# Designing a minibinder for a Burkholderia lipoprotein

The target is a Burkholderia lipoprotein: MANNKLSITNKSASVLSASLNTWGSSDGNASFFQIETGVTETWTRHDSRGYVLYLKQGGSEEPFYVVTGSNITFVSMSNVVDNGQLIKPVSAPVPSRADVSVAK

The starting binder is: DSDHILIQVYEKLAIRNGKPVKFDVAKAINGKRITYFVFEDNRAIAYFKTEKLAKEYIEFDLLN

The two are predicted to dock like this:
């Protein structure tokens, strides 16, 4: 009943490497998979938490937040669309108090 | 373990605007590379090099 599938279609001109995590002892294939131009790859996942999709192309690697039911189109590392909505990589902010900590 | 594995290593339950919210820190293991993701209600919103930075983000940026 729940949508347990997540897919990505590579619409770029180069091979895309993609990996979708597993959670702890959950089963699943979390290795990087090579996705040729025009190919759609699908994962099946059963955890209720969202997932981190690592995408690698051209020496760049970025994590993206995705969920089961995502249908993703990859055009470039700056043009990744999830169910019609442009998504950006998960950010790497600096916590506001990290630089002022006196614990040294 | 095989490849990219996320393991919850910290959980913080809170109430924001009268509604429950759950923050998690997930240790992401990819071979020797370790990264810590912060999740808000099961959505990955940020990542950090250390668990300490991830916890500080929750306590001082998200809850403050």
């Amino acid at each position: 009943m729940a949508n347990n599938k997540l897919s990505i279609t590579n619409k770029s001109a180069s091979v895309l490497s993609a990996s979708l995590n597993t959670w702890g002892s959950s089963d699943g294939n979390a290795s990087f998979f090579q996705i040729e131009t025009g190919v759609t790859e699908t994962w099946t996942r059963h955890d209720s938490r969202g997932y981190v999709l690592y995408l690698k192309q051209g020496g760049s690697e970025e994590p993206f937040y995705v969920v089961t039911g995502s249908n993703i189109t990859f055009v470039s590392m700056s043009n990744v669309v999830d169910n019609g909505q442009l998504i950006k990589p998960v950010s790497a902010p600096v916590p506001s108090r990290a630089d002022v900590s006196v614990a040294k | 373990d095989s490849d990219h594995i996320l393991i919850q290593v910290y959980e913080k339950l809170a109430i924001r605007n009268g509604k429950p919210v759950k923050f998690d820190v997930a240790k992401a293991i990819n071979g020797k590379r370790i990264t810590y993701f912060v999740f808000e209600d099961n959505r990955a919103i940020a990542y950090f090099k250390t668990e300490k930075l991830a916890k500080e983000y929750i306590e001082f940026d998200l809850l403050n």

All structures and binding outcomes here are computed predictions, not measurements.

## The N-terminal loop and the strands

Q: What happens to binding with H4Q+Q8P+Y47R?

A: Predicted binding decreases. In the N-terminal loop, Q4 gains hydrogen bonds to the target's backbone, and P8 in strand 1 settles against target W23. In strand 4, R47 trades an aromatic ring for a salt bridge with target E62. These added contacts do not explain the decline.

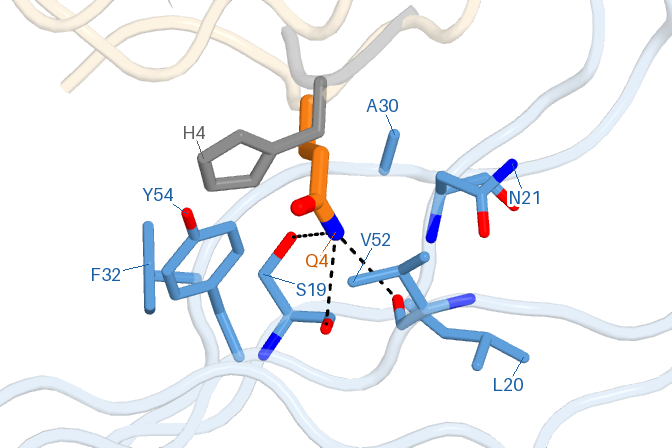
H4Q near target S19, N21, V52 and Y54, with the old side chain gray, the new one orange and target residues blue. The close-ups each come from a single predicted structure, whose polar contacts are dashed; the text counts only contacts that most of the models share.

Q: Is F37Y+R43W+F60M a better binder than the best design so far?

A: No, it is predicted to bind worse. In strand 3, Y37 loses the contact F37 has with target Y54, while M60 in the helix lets go of target R97. W43 still meets target Y65. Either loss could matter.

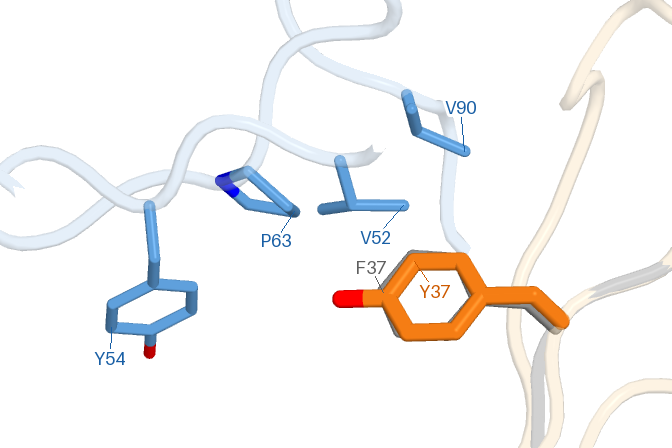
F37Y beside target V52, Y54, P63 and V90.

Q: Good or bad for binding: L6Y+Y47V+D61N?

A: Very bad, by prediction, with no reliable placement on the target. The swaps alter L6 against target W23, Y47 against target P63 and D61 at target S96, so the blame cannot be assigned.

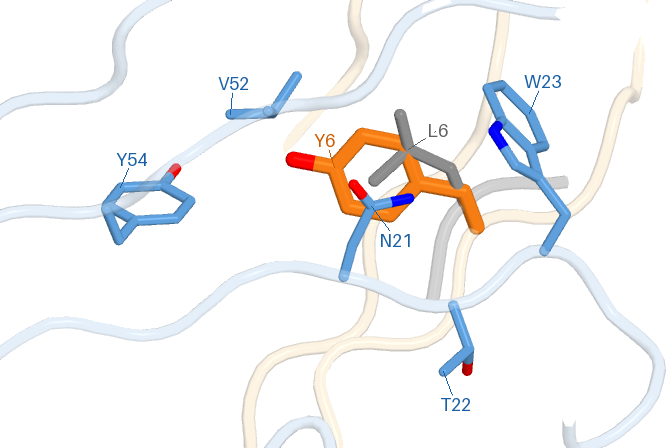
L6Y with target N21, T22, W23, V52 and Y54.

Q: Should N30H+Y47K+E56L be avoided?

A: Not necessarily; it is predicted to be neutral. H30 in strand 2 reaches target F32 and Y54, while L56 in the helix only grazes the target. K47 keeps contact with target P63, V90 and A92, suggesting that lysine's long carbon chain can stand in for the ring.

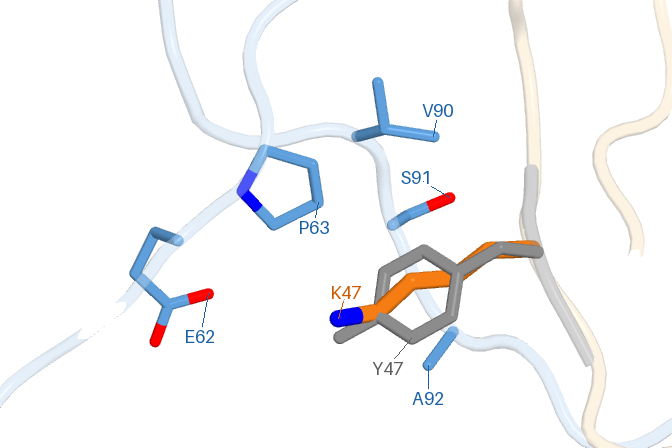
Y47K among target E62, P63, V90, S91 and A92.

## The helix and strand 2

Q: Does E56I push affinity up or down?

A: Up, in the prediction. Glutamate at this helix position hardly reaches the target, whereas isoleucine rests against target R97, plausibly along the nonpolar part of its side chain. This mutant becomes the best design so far.

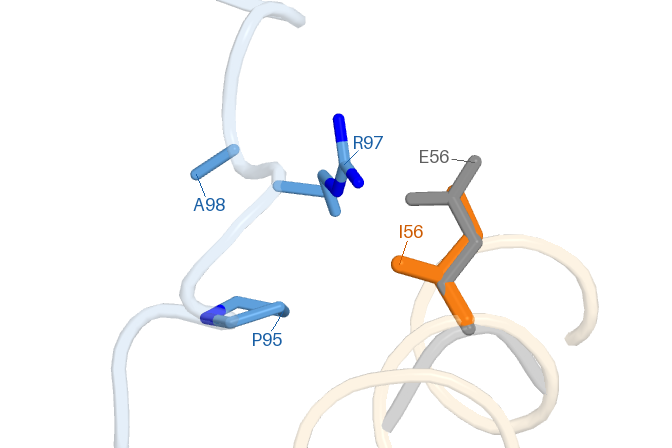
E56I near target P95, R97 and A98.

Q: Suppose A28S is introduced: what happens to binding?

A: Predicted binding stays put. Neither alanine nor serine at this strand 2 position makes lasting contact with the target, so the hydroxyl has no partner there. The swap is not kept.

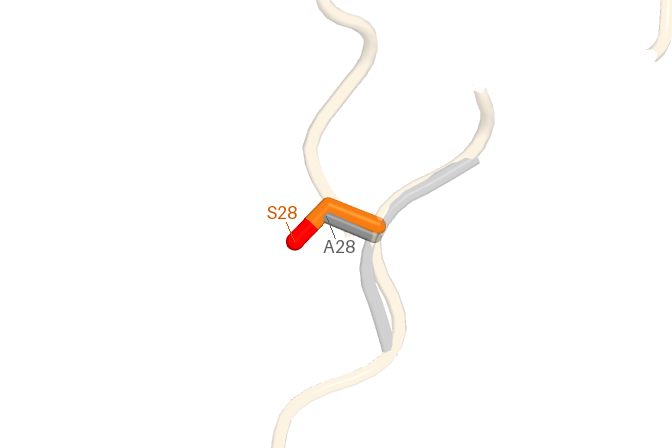
A28S, with no target residue close enough to draw.

Q: A26F improves on the best design so far: agree or disagree?

A: Disagree; it is modelled to bind worse. F26 in strand 2 touches target W23 as alanine does, but backbone hydrogen bonds are lost from binder L6 to target T22 and G24, and from binder N42 to target G50. The bulky ring probably pushes the backbones apart.

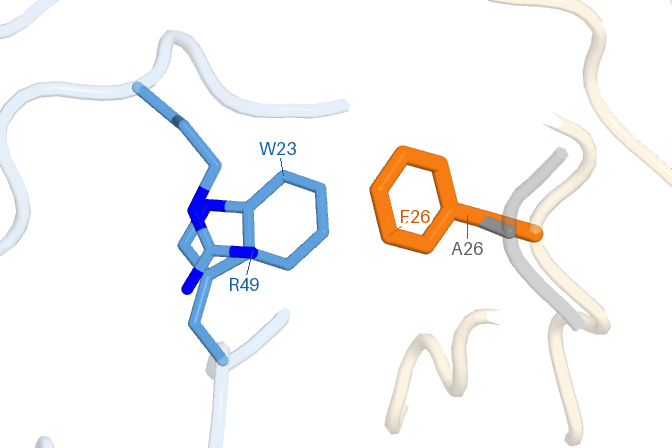
A26F next to target W23 and R49.

Q: Is N30L good or bad for binding?

A: Neither, according to the prediction. Leucine turns a glancing approach from strand 2 into nonpolar contact with target F32 and Y54, but the mutant is no better and is set aside.

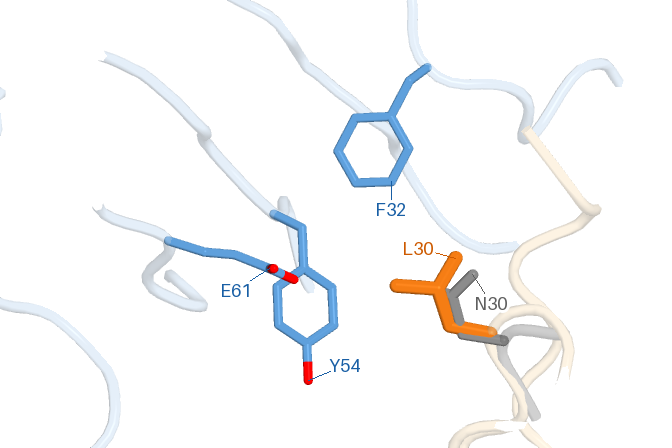
N30L facing target F32, Y54 and E61.

## Around target W23 and Y65

Q: Is L6I+A44E+F48V one to avoid?

A: Yes, predicted binding drops sharply, and no dependable complex emerges. The mutant changes the branching at L6, puts a charge where A44 meets target Y65, and removes the ring lying on target P93 and P95. Any of these could be responsible.

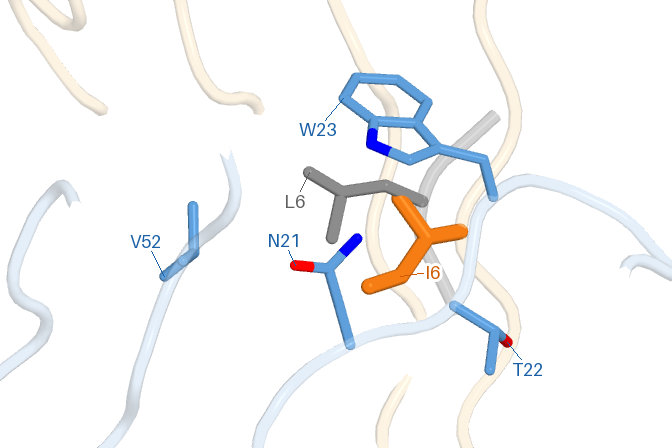
L6I, laid onto the earlier design's pose, with target N21, T22, W23 and V52.

Q: Which way does A26V move affinity?

A: Neither direction, the prediction suggests, and it is not kept. Valine still touches target W23. The backbone bond from binder N42 to target G50 goes, but those of binder L6 survive, which may be why valine is tolerated better than phenylalanine.

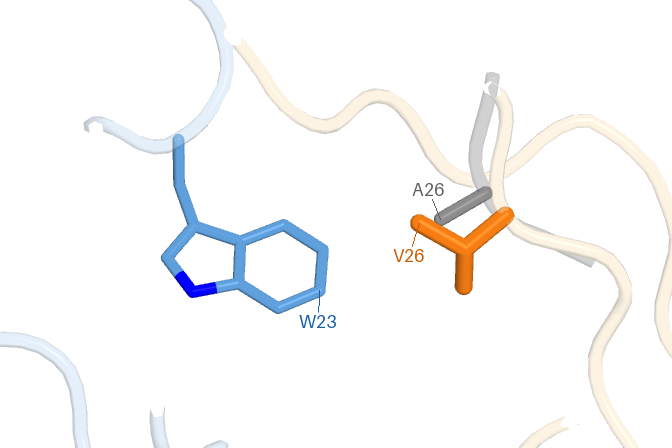
A26V against target W23.

Q: What does A44L do to binding?

A: Predicted binding falls steeply. In strand 4, alanine touches target Y65, while leucine also reaches target V52 and V90. Binder F37 loses its contact with that same V90, suggesting that leucine crowds an already filled space.

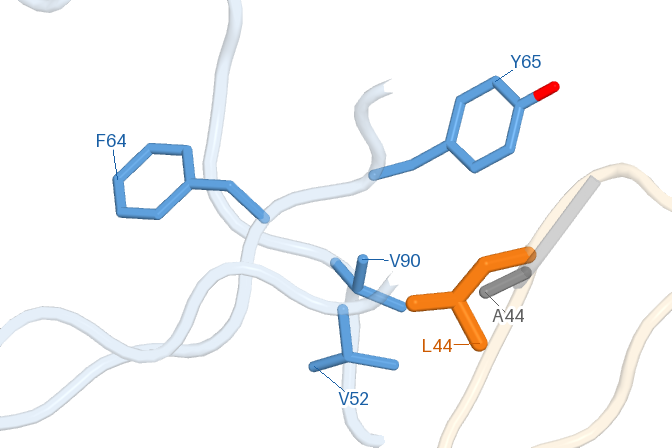
A44L among target V52, F64, Y65 and V90.

## The helix and the N-terminal loop

Q: Does D61M bind better than the best design so far?

A: No, it is predicted to bind worse. Aspartate in the helix touches target P95 and hydrogen-bonds to target S96; methionine does neither. Binder I56 and Y57 also lose contacts, so D61 seems to hold this stretch of target against the helix.

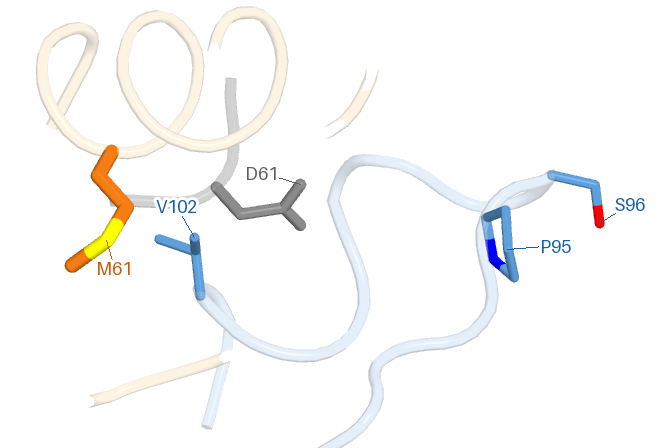
D61M near target P95, S96 and V102.

Q: With E56I in place, is H4Q+Q8P+Y47R good or bad for binding?

A: Bad again, by prediction. Q4 exchanges its packing against target V52 for a hydrogen bond to that residue's backbone, P8 meets target W23, and R47 pairs with target E62. The contacts still offer no clear cause.

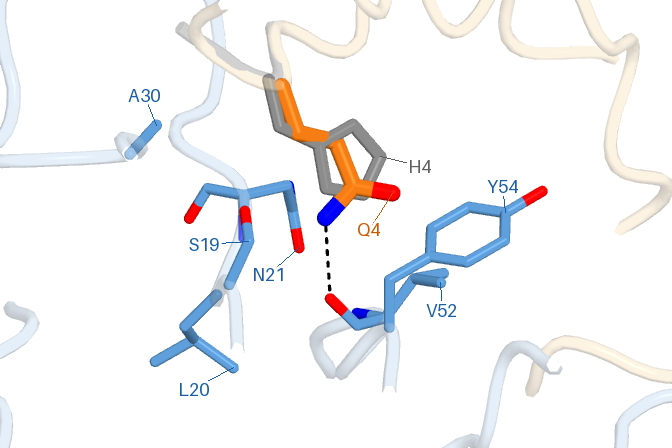
H4Q with target S19, L20, N21, A30, V52 and Y54.

Q: Should D3L be avoided?

A: Not necessarily; its predicted effect is neutral, and it is not carried forward. Aspartate in the N-terminal loop only brushes target A30 and S31. Leucine lies against that serine, a small polar partner that probably offers it little.

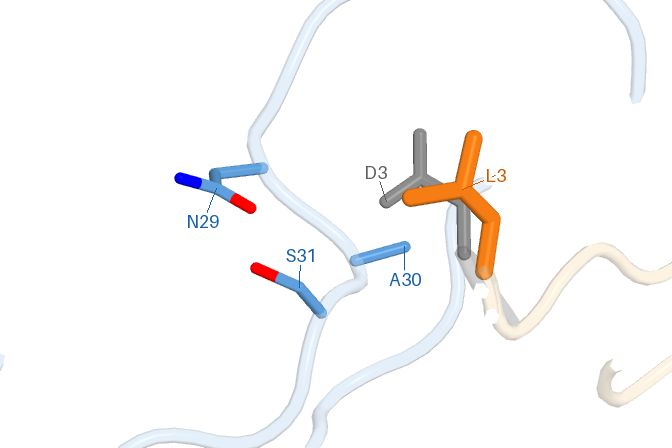
D3L beside target N29, A30 and S31.

Q: Would Y57M raise or lower affinity?

A: Lower it greatly, in the prediction. Y57 in the helix lies on target P93 and P95, and aromatic rings stack well on proline. Methionine loses both, and binder I56 and D61 lose contacts too, suggesting that the ring anchors this region.

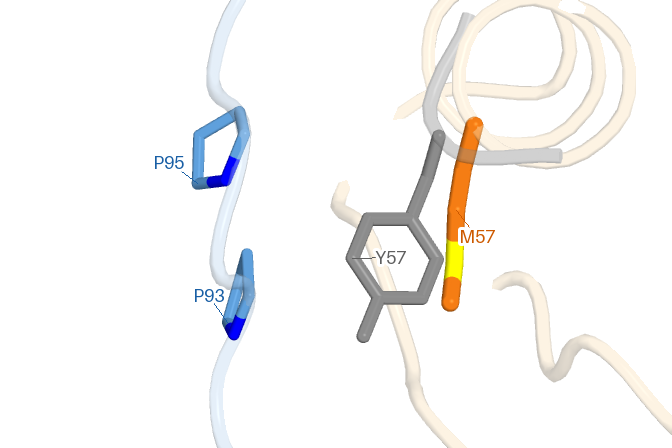
Y57M by target P93 and P95.

## Both faces of the contact: loop and sheet

Q: If H4N+N30L+R43E is introduced, what happens to binding?

A: Predicted binding holds level, so the mutant is not kept. N4 gains hydrogen bonds to target S19 but loses contact with target V52 and A30. L30 meets target F32 and Y54, and E43 stays against target Y65 despite the reversed charge.

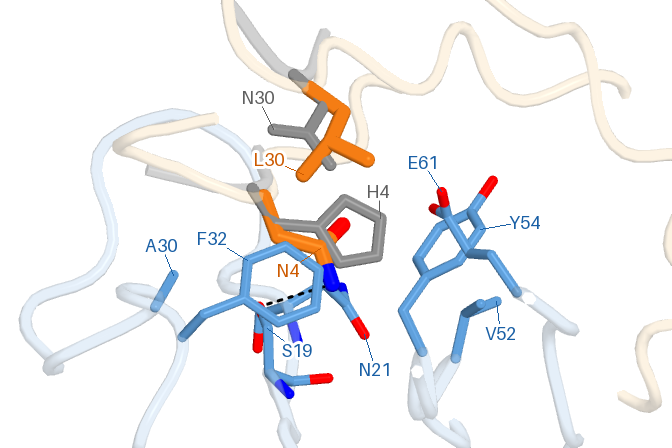
H4N+N30L with target S19, N21, A30, F32, V52, Y54 and E61.

Q: I7T+F39R+A44Y outdoes the best design so far: agree or disagree?

A: Disagree; it is predicted to bind far worse, with no trustworthy docking. I7 in strand 1 is marginal to the interface, but F39 in strand 3 lies against target W23. Tyrosine may crowd position 44, as leucine seems to, though its effect is not isolated.

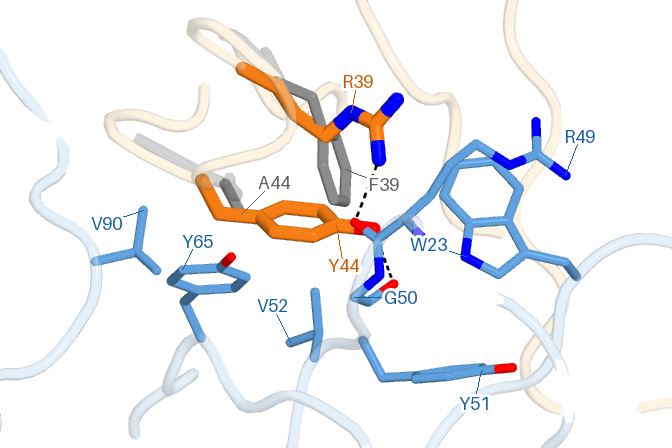
A44Y+F39R near target W23, R49, G50, V52, Y65 and V90.

Q: Good or bad for binding: S2Y+H4N+Y47K?

A: Good, by prediction, and this becomes the best design so far. Where serine barely reaches the target, Y2 lies against target F32 and hydrogen-bonds to target E61. N4 bonds to the backbone of target S19 and V52, K47 forms a salt bridge with target E62, and binder D1 gains one with target K56. H4N and Y47K each appear in neutral mutants, which points toward Y2, but no mutant isolates it.

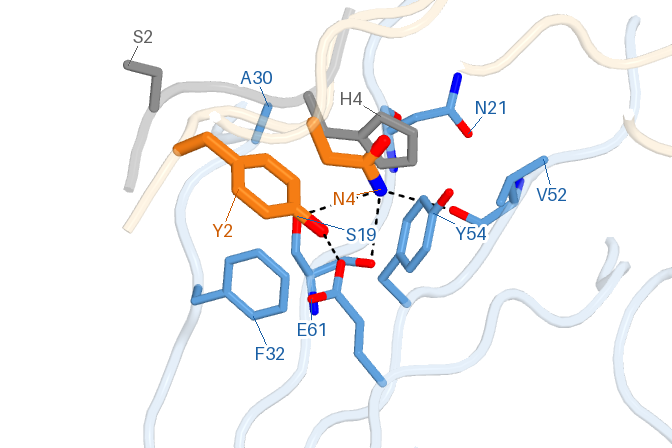
H4N+S2Y with target S19, N21, A30, F32, V52, Y54 and E61.

Q: Is there reason to avoid D1E+F37M+I45M?

A: Yes, predicted binding drops. At the N-terminus, E1 loses target F32 and the salt bridge with target K56, while M37 no longer reaches target V90. M45 keeps its hydrogen bond to target S91. Either lost grip could explain the decline.

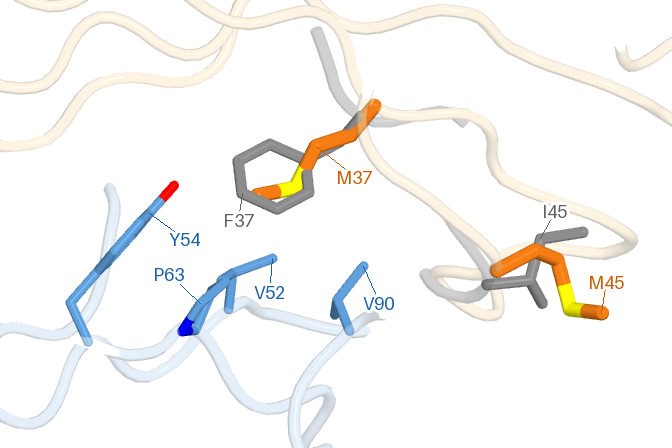
F37M+I45M with target V52, Y54, P63 and V90.

## The whole interface

The best design overall carries S2Y+H4N+Y47K+E56I and is predicted to bind far better than the start: DYDNILIQVYEKLAIRNGKPVKFDVAKAINGKRITYFVFEDNRAIAKFKTEKLAKIYIEFDLLN

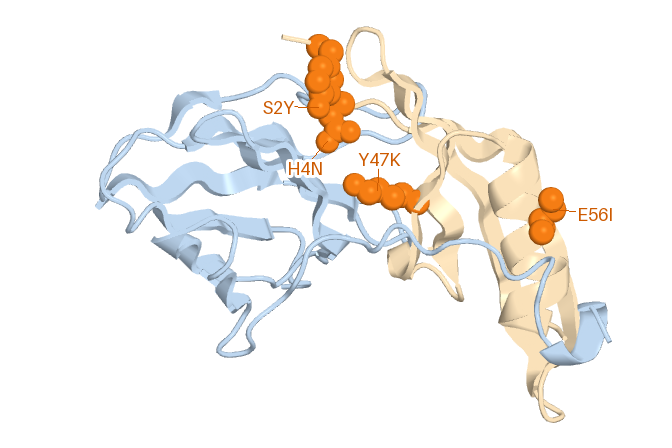
The final complex, with the target pale blue, the binder pale orange and side chains that differ from the start as orange spheres.

The predictions favor a binder that pairs its backbone with the target's: binder positions 4 and 6 along target T22 to G24, and position 47 with target S91. In the sheet, they favor retaining L6, F39 and a small residue at 26 around target W23, F37 over target V52 and V90, and alanine at 44.

In the helix, single swaps support an aromatic ring at 57 on target P93 and P95, a hydrogen-bonding aspartate at 61 by target S96, and isoleucine at 56 against target R97. D1, Y2, N4 and K47 are favored as a set, adding ring contact, hydrogen bonds and complementary charges.

The changes to avoid, on these predictions, are extra bulk at 44, a large ring at 26, and methionine in place of Y57 or D61. Added nonpolar contact at 3 or 30 brings no predicted gain.